Side-chain replacements in a nanobody modelled against Mariprofundus acylphosphatase

The nanobody (VHH) covered a largely helical surface of acylphosphatase from Mariprofundus, formed by two helices and adjoining loop residues. All structures and effects on binding described here were computed predictions, and none was measured. Residues are numbered sequentially along each chain, without an antibody numbering scheme.

Target sequence: MSCLLLRIRGRVQGVGFRYYTQAQARMLGITGWVRNMPDGSVETCICGDAEQLASMQAWLAHGPATAHVDHVEVCPAPAQTPSPDFTIT

Starting nanobody sequence: QVQLQESGGGLVQAGGSLRLSCAKSGRSFGIVTSGWFRQAPGKEREFVAAIMWRSGRTNYADSVKGRFTILRDKGMNTAYLQMNSLEPEDTAVYYCAALARDLSTGQIELFWGQGTQVTVSS

On the target, one helix presented Tyr20, Ala23, Gln24, Arg26, Met27 and Leu28, and the other presented Glu51, Gln52, Ser55, Ala58, Trp59 and His62. Gly29 and Asp49 lay in loops. In the starting model, the first helix met all three CDRs and framework residues Phe37 and Phe47 of the binder, while CDR2 and CDR3 also reached the second. Each design carried one replacement in the binder and was compared with the template, the best design up to that point.

Design 1. L110I left predicted binding essentially unchanged. In CDR3, Leu110 had only grazed target Tyr20, Ala23 and Gln24, and isoleucine made similarly faint contact with Gln24 and Met27. Elsewhere, binder Arg57 gained a hydrogen bond to target Gln52, without net benefit. The two isomers, alike in size and hydrophobicity, appeared interchangeable in this setting, and the starting design remained the template.

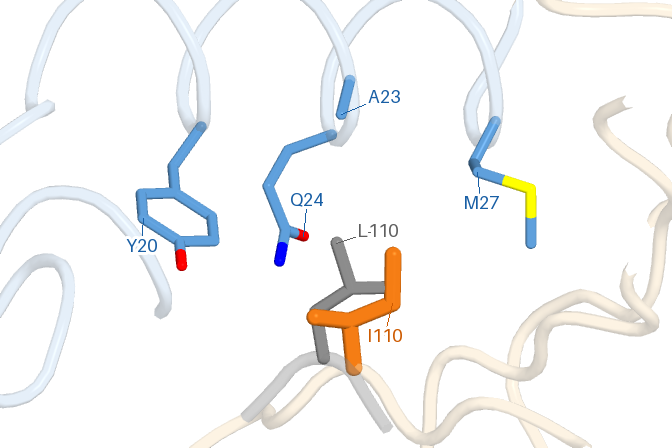
L110I beside target Tyr20, Ala23, Gln24 and Met27, with the old side chain in gray, the new one in orange and target residues in blue. Dashes in these pictures mark polar contacts in a single prediction; a bond that most other predictions lack is treated as absent in the text.

Design 2. L99E gave a poorer predicted binder. Leu99 of CDR3 had rested against target Gln24, Met27 and Leu28, whereas glutamate touched only Gln24, to which it formed a hydrogen bond. Other contacts also lapsed: binder Thr33 with target Met27, binder Met52 with Leu28, and binder Ile108 with Ser55. A long, charged side chain was probably costly to bury beside this nonpolar patch and may have unsettled its neighbors. Leucine was retained.

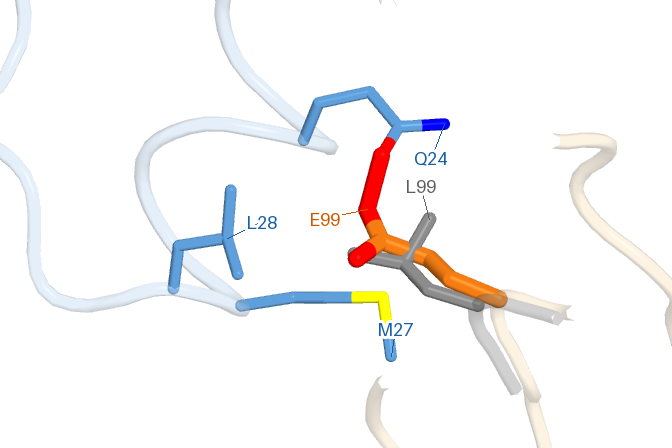
L99E with target Gln24, Met27 and Leu28.

Design 3. G35D was predicted to destabilize the complex severely. Gly35 of CDR1 had lain just within reach of target Met27, and with aspartate the nanobody could not be placed reliably on the target. No new contacts could therefore be examined, but a carboxylate in place of a hydrogen atom plausibly added both bulk and charge where there was little room. The replacement was discarded.

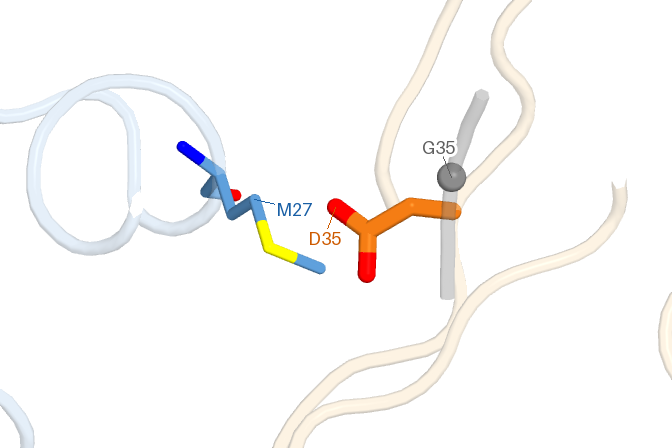
G35D and target Met27.

Design 4. With N59D, the nanobody became a poorer predicted binder. Asn59 of CDR2 had brushed target Arg26 and Gly29, and aspartate formed a salt bridge with Arg26. Binder Thr33 also gained a hydrogen bond to the backbone of target Met27, while binder Ile108 lost contact with target Trp59. The new polar interactions may not have repaid the cost of stripping water from a charge and losing aromatic packing. Asparagine stayed.

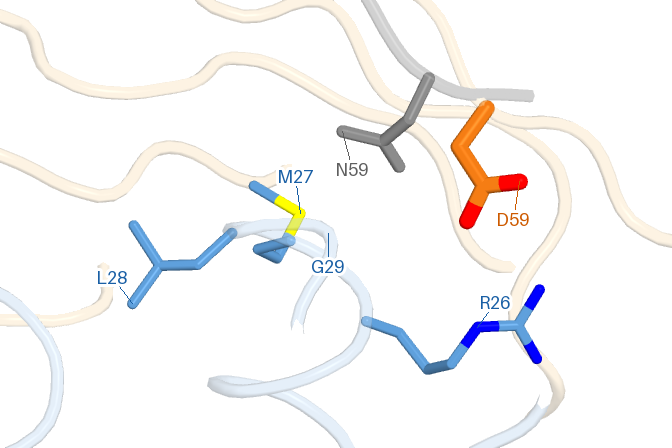
N59D near target Arg26, Met27, Leu28 and Gly29.

Design 5. A97W produced a far poorer predicted binder. The methyl group of Ala97, in CDR3, had sat directly against target Met27, and the tryptophan variant yielded no dependable model of the complex. The indole ring most likely took up space that the methionine needed, so the template kept its alanine.

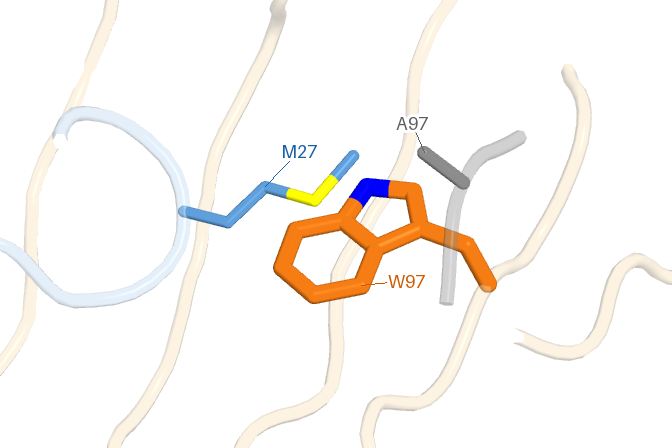
A97W and target Met27.

Design 6. R101Y made no appreciable difference to predicted binding. Arginine and tyrosine at this CDR3 position both merely skimmed target Ala58. Around them, the backbone of binder Ile108 gained a hydrogen bond to target His62 as binder Gln107 lost its own, and binder Leu110 settled against target Met27 as binder Leu99 withdrew from Gln24 and Met27. These exchanges seemed to cancel, and the replacement was not carried forward.

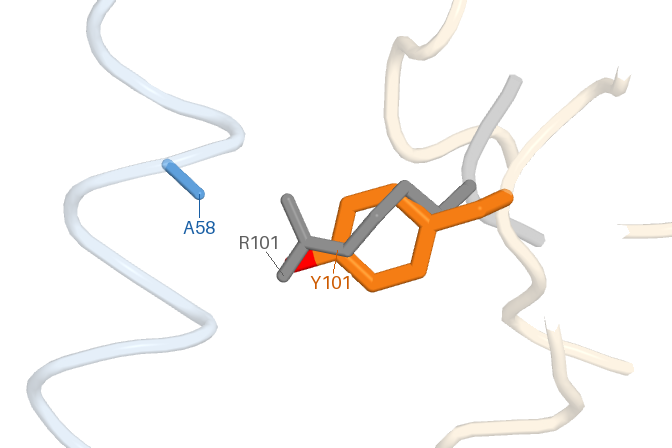
R101Y beside target Ala58.

Design 7. R57S was predicted neither to stabilize nor to destabilize the complex. Arg57 of CDR2 had formed a salt bridge with target Asp49, whereas serine made no persistent contact with the target. The ion pair apparently contributed little, as is common when the partners can interact about as well with water. The template was unchanged.

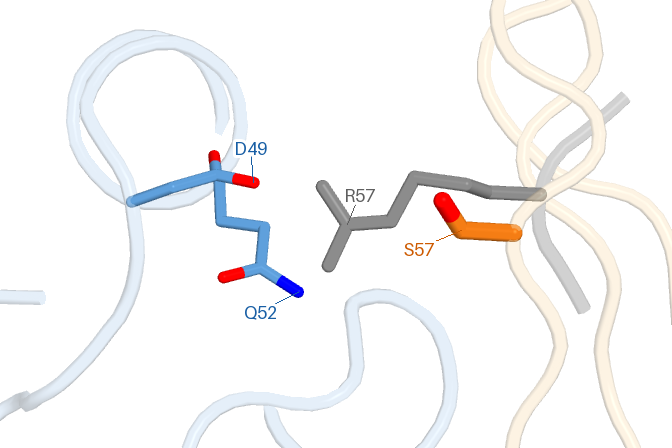
R57S with target Asp49 and Gln52.

Design 8. L99T gave a better predicted binder. Threonine gave up leucine's contacts with target Met27 and Leu28, but stayed against Gln24 and formed a hydrogen bond to it. Binder Thr33, meanwhile, gained contact with target Leu28. Glutamate had also bonded to Gln24 in design 2, so that bond alone could not account for the gain. The likely advantage was a polar partner that was also short and uncharged. This design became the template.

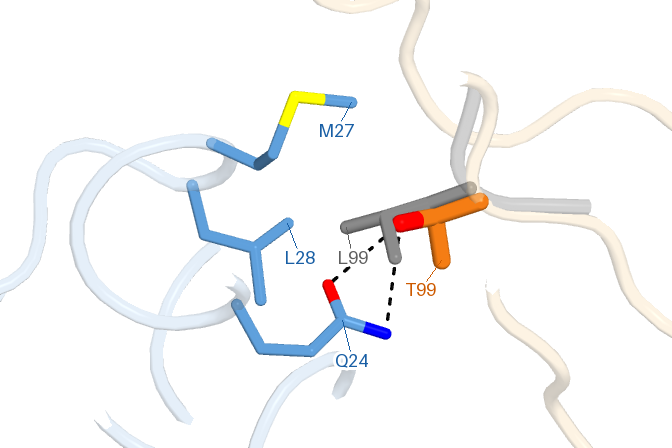
L99T with target Gln24, Met27 and Leu28.

Design 9. G35H was predicted to destabilize the complex greatly. Where glycine had lightly touched target Met27, histidine left the binding arrangement uncertain. Because histidine is mostly neutral, this suggested that bulk could disrupt the site even without the negative charge of aspartate. Glycine was kept.

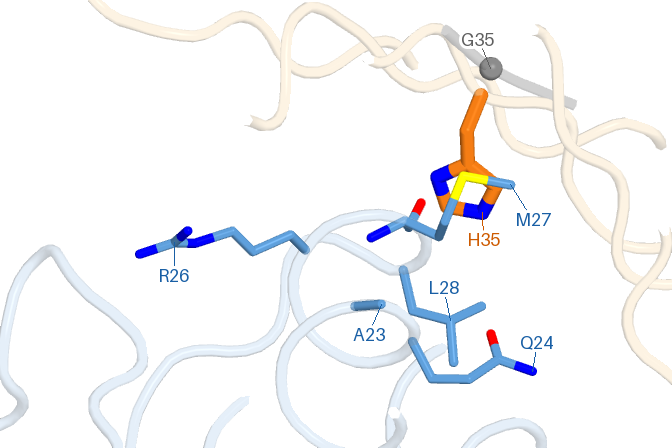
G35H laid onto the template's pose, with target Ala23, Gln24, Arg26, Met27 and Leu28.

Design 10. R54Y yielded a predicted binder on a par with the template. Arg54 of CDR2 had made only glancing contact with target Glu51, and tyrosine found no lasting partner. Despite their opposite charges, the arginine and glutamate seemed to have added little to the interface. The replacement was not adopted.

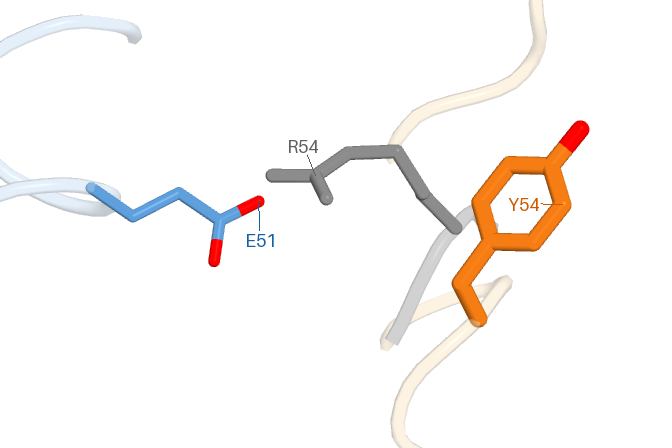
R54Y and target Glu51.

Design 11. After T99S, the predicted stability of the complex was about the same. Serine preserved the hydrogen bond to target Gln24 but lost threonine's packing against that residue. The methyl group thus appeared dispensable, supporting the inference that a small side chain with a hydroxyl was what suited this position. Threonine remained in the template.

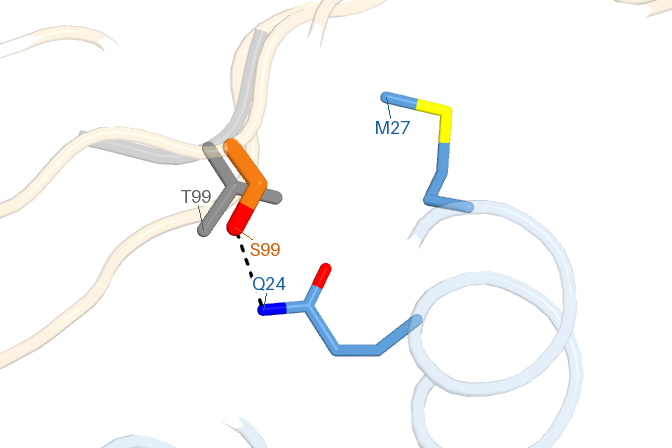
T99S beside target Gln24 and Met27.

Design 12. Q107W had little effect on predicted binding. In the current template, Gln107 of CDR3 leaned against target His62 without the hydrogen bond seen at the start, and tryptophan lay against the same residue. The larger ring found no additional partner, which suggested a position with room to spare but little to gain. Glutamine was retained.

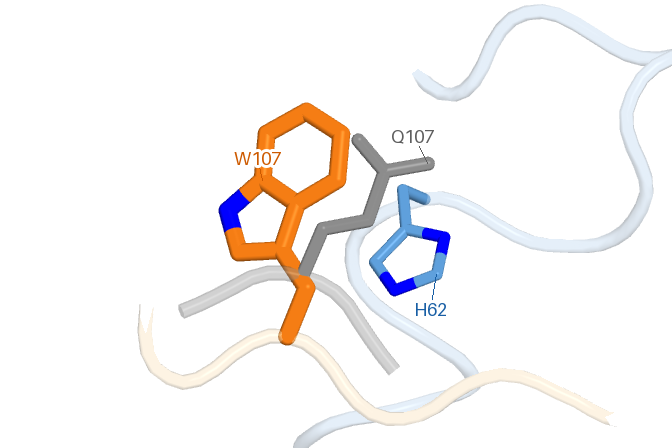
Q107W and target His62.

Design 13. I108V was predicted to stabilize the complex. Both isoleucine and valine at this CDR3 position nestled against target Ala58 and Trp59, so the contacts did not explain the improvement. Valine kept the branched, nonpolar character with one carbon fewer and may simply have fitted the helix surface more easily. The design, now L99T/I108V, became the template.

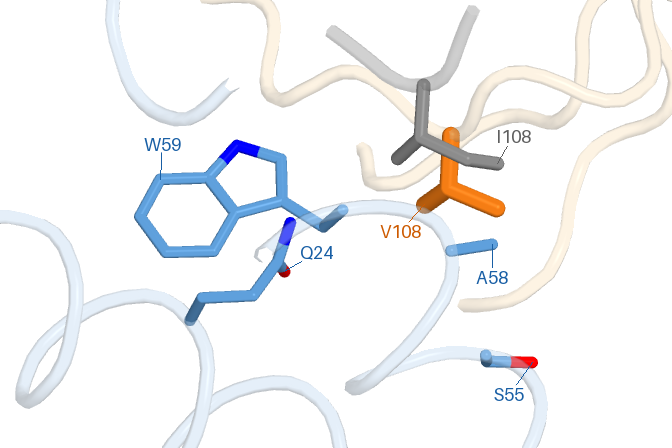
I108V with target Gln24, Ser55, Ala58 and Trp59.

Design 14. L110V resulted in a much poorer predicted binder. In this template, Leu110 was in firm contact with target Met27, whereas valine lost that contact and only grazed Gln24 and Trp59. New contacts of binder Met52 with target Leu28 and Glu51 did not compensate. Isoleucine had been tolerated in design 1, albeit in an earlier template, so valine's smaller size was a likelier cause than its branching. Leucine stayed.

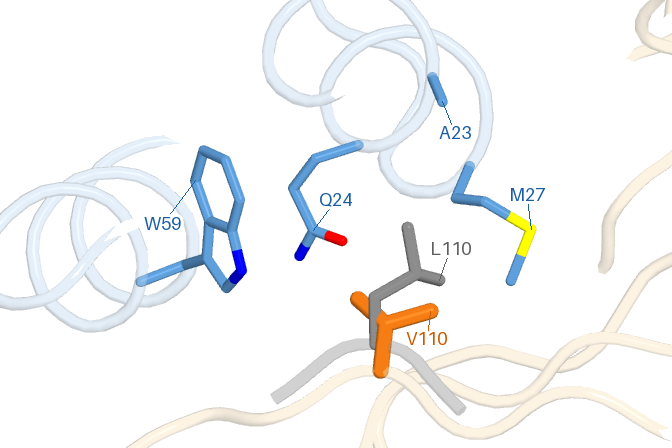
L110V with target Ala23, Gln24, Met27 and Trp59.

Design 15. G35S was predicted to destabilize the complex markedly. Serine made closer contact with target Met27 than glycine had, and binder Met52 gained contact with target Leu28. The added contacts did not explain the loss, but even this small side chain may have crowded the methionine or buried a hydroxyl without a partner. The template was kept.

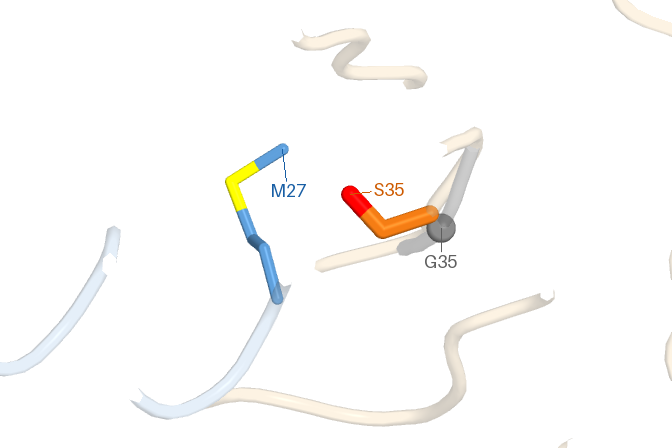
G35S and target Met27.

Design 16. G35M likewise gave a far poorer predicted binder. Glycine's slight contact with target Met27 gave way to a complex that could not be modelled with confidence. Methionine is flexible and nonpolar, and so chemically well matched to another methionine. Taken with the acidic, aromatic and small polar variants, its effect pointed to lack of space as the common cause. The replacement was rejected.

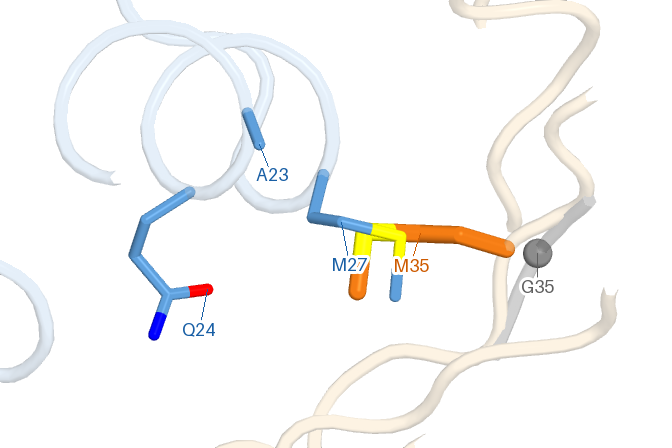
G35M laid onto the template's pose, with target Ala23, Gln24 and Met27.

Design 17. T33W was predicted to destabilize the complex substantially. Like Thr33 of CDR1, tryptophan touched target Met27 and Leu28, but binder Ala97 lost its contact with Met27. Binder Met52 and Arg57 gained contacts with target Glu51 and Gln52, respectively. The large ring may have propped the surfaces apart around the methionine, a loss that contacts farther out could not offset. Threonine was retained.

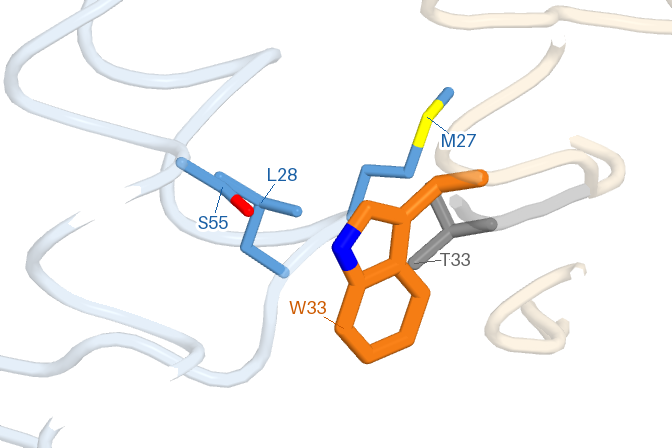
T33W with target Met27, Leu28 and Ser55.

Design 18. T33A gave a better predicted binder. Alanine kept the contact with target Met27 and relinquished that with Leu28, while binder Met52 came to rest against Leu28 and Glu51. Set beside the tryptophan result, this suggested that a small nonpolar side chain let the surrounding residues fit more snugly. The replacement was carried forward.

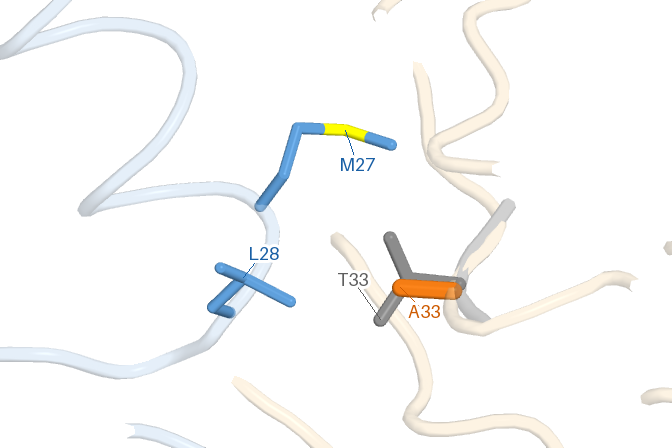
T33A with target Met27 and Leu28.

The best design overall was T33A/L99T/I108V, a far better predicted binder than the starting nanobody, and its interface was modelled with confidence.

Final nanobody sequence: QVQLQESGGGLVQAGGSLRLSCAKSGRSFGIVASGWFRQAPGKEREFVAAIMWRSGRTNYADSVKGRFTILRDKGMNTAYLQMNSLEPEDTAVYYCAATARDLSTGQVELFWGQGTQVTVSS

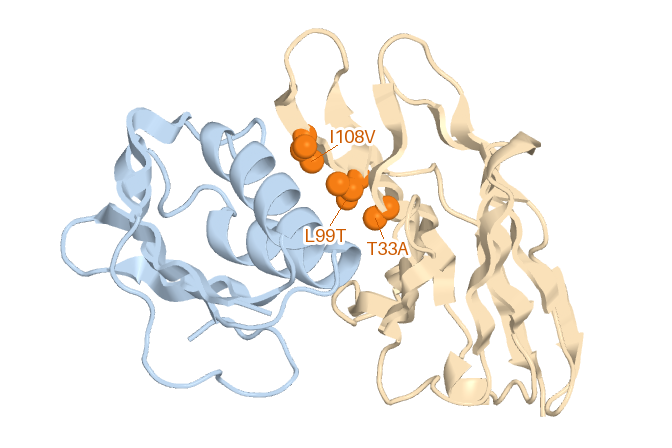
The whole final complex, with the target in pale blue, the binder in pale orange and the side chains that differ from the start as orange spheres.

The predictions favored a binder that made room for target Met27 and enclosed it in nonpolar groups. In the final model, binder Ala33, Phe37, Ala50, Ala97 and Leu110 did so, with Gly35 leaving space nearby. Position 35 tolerated none of the side chains tried, alanine was preferred at 33 and kept at 97, and 110 appeared to need a hydrophobic residue of leucine's size. Around this center, the predictions favored a short, neutral hydroxyl side chain at binder position 99 for target Gln24, and valine at 108 for Ala58 and Trp59. Binder Phe47 and Asn59 met target Arg26, the latter through a hydrogen bond to its backbone, and binder Met52 covered Leu28 and Glu51. Binder positions 54, 57, 101 and 107 were indifferent to the replacements tried, and salt bridges offered no evident advantage. The predictions argued against bulk at 33 and 97, any replacement of Gly35, shortening 110 to valine, and acidic residues at 59 or 99.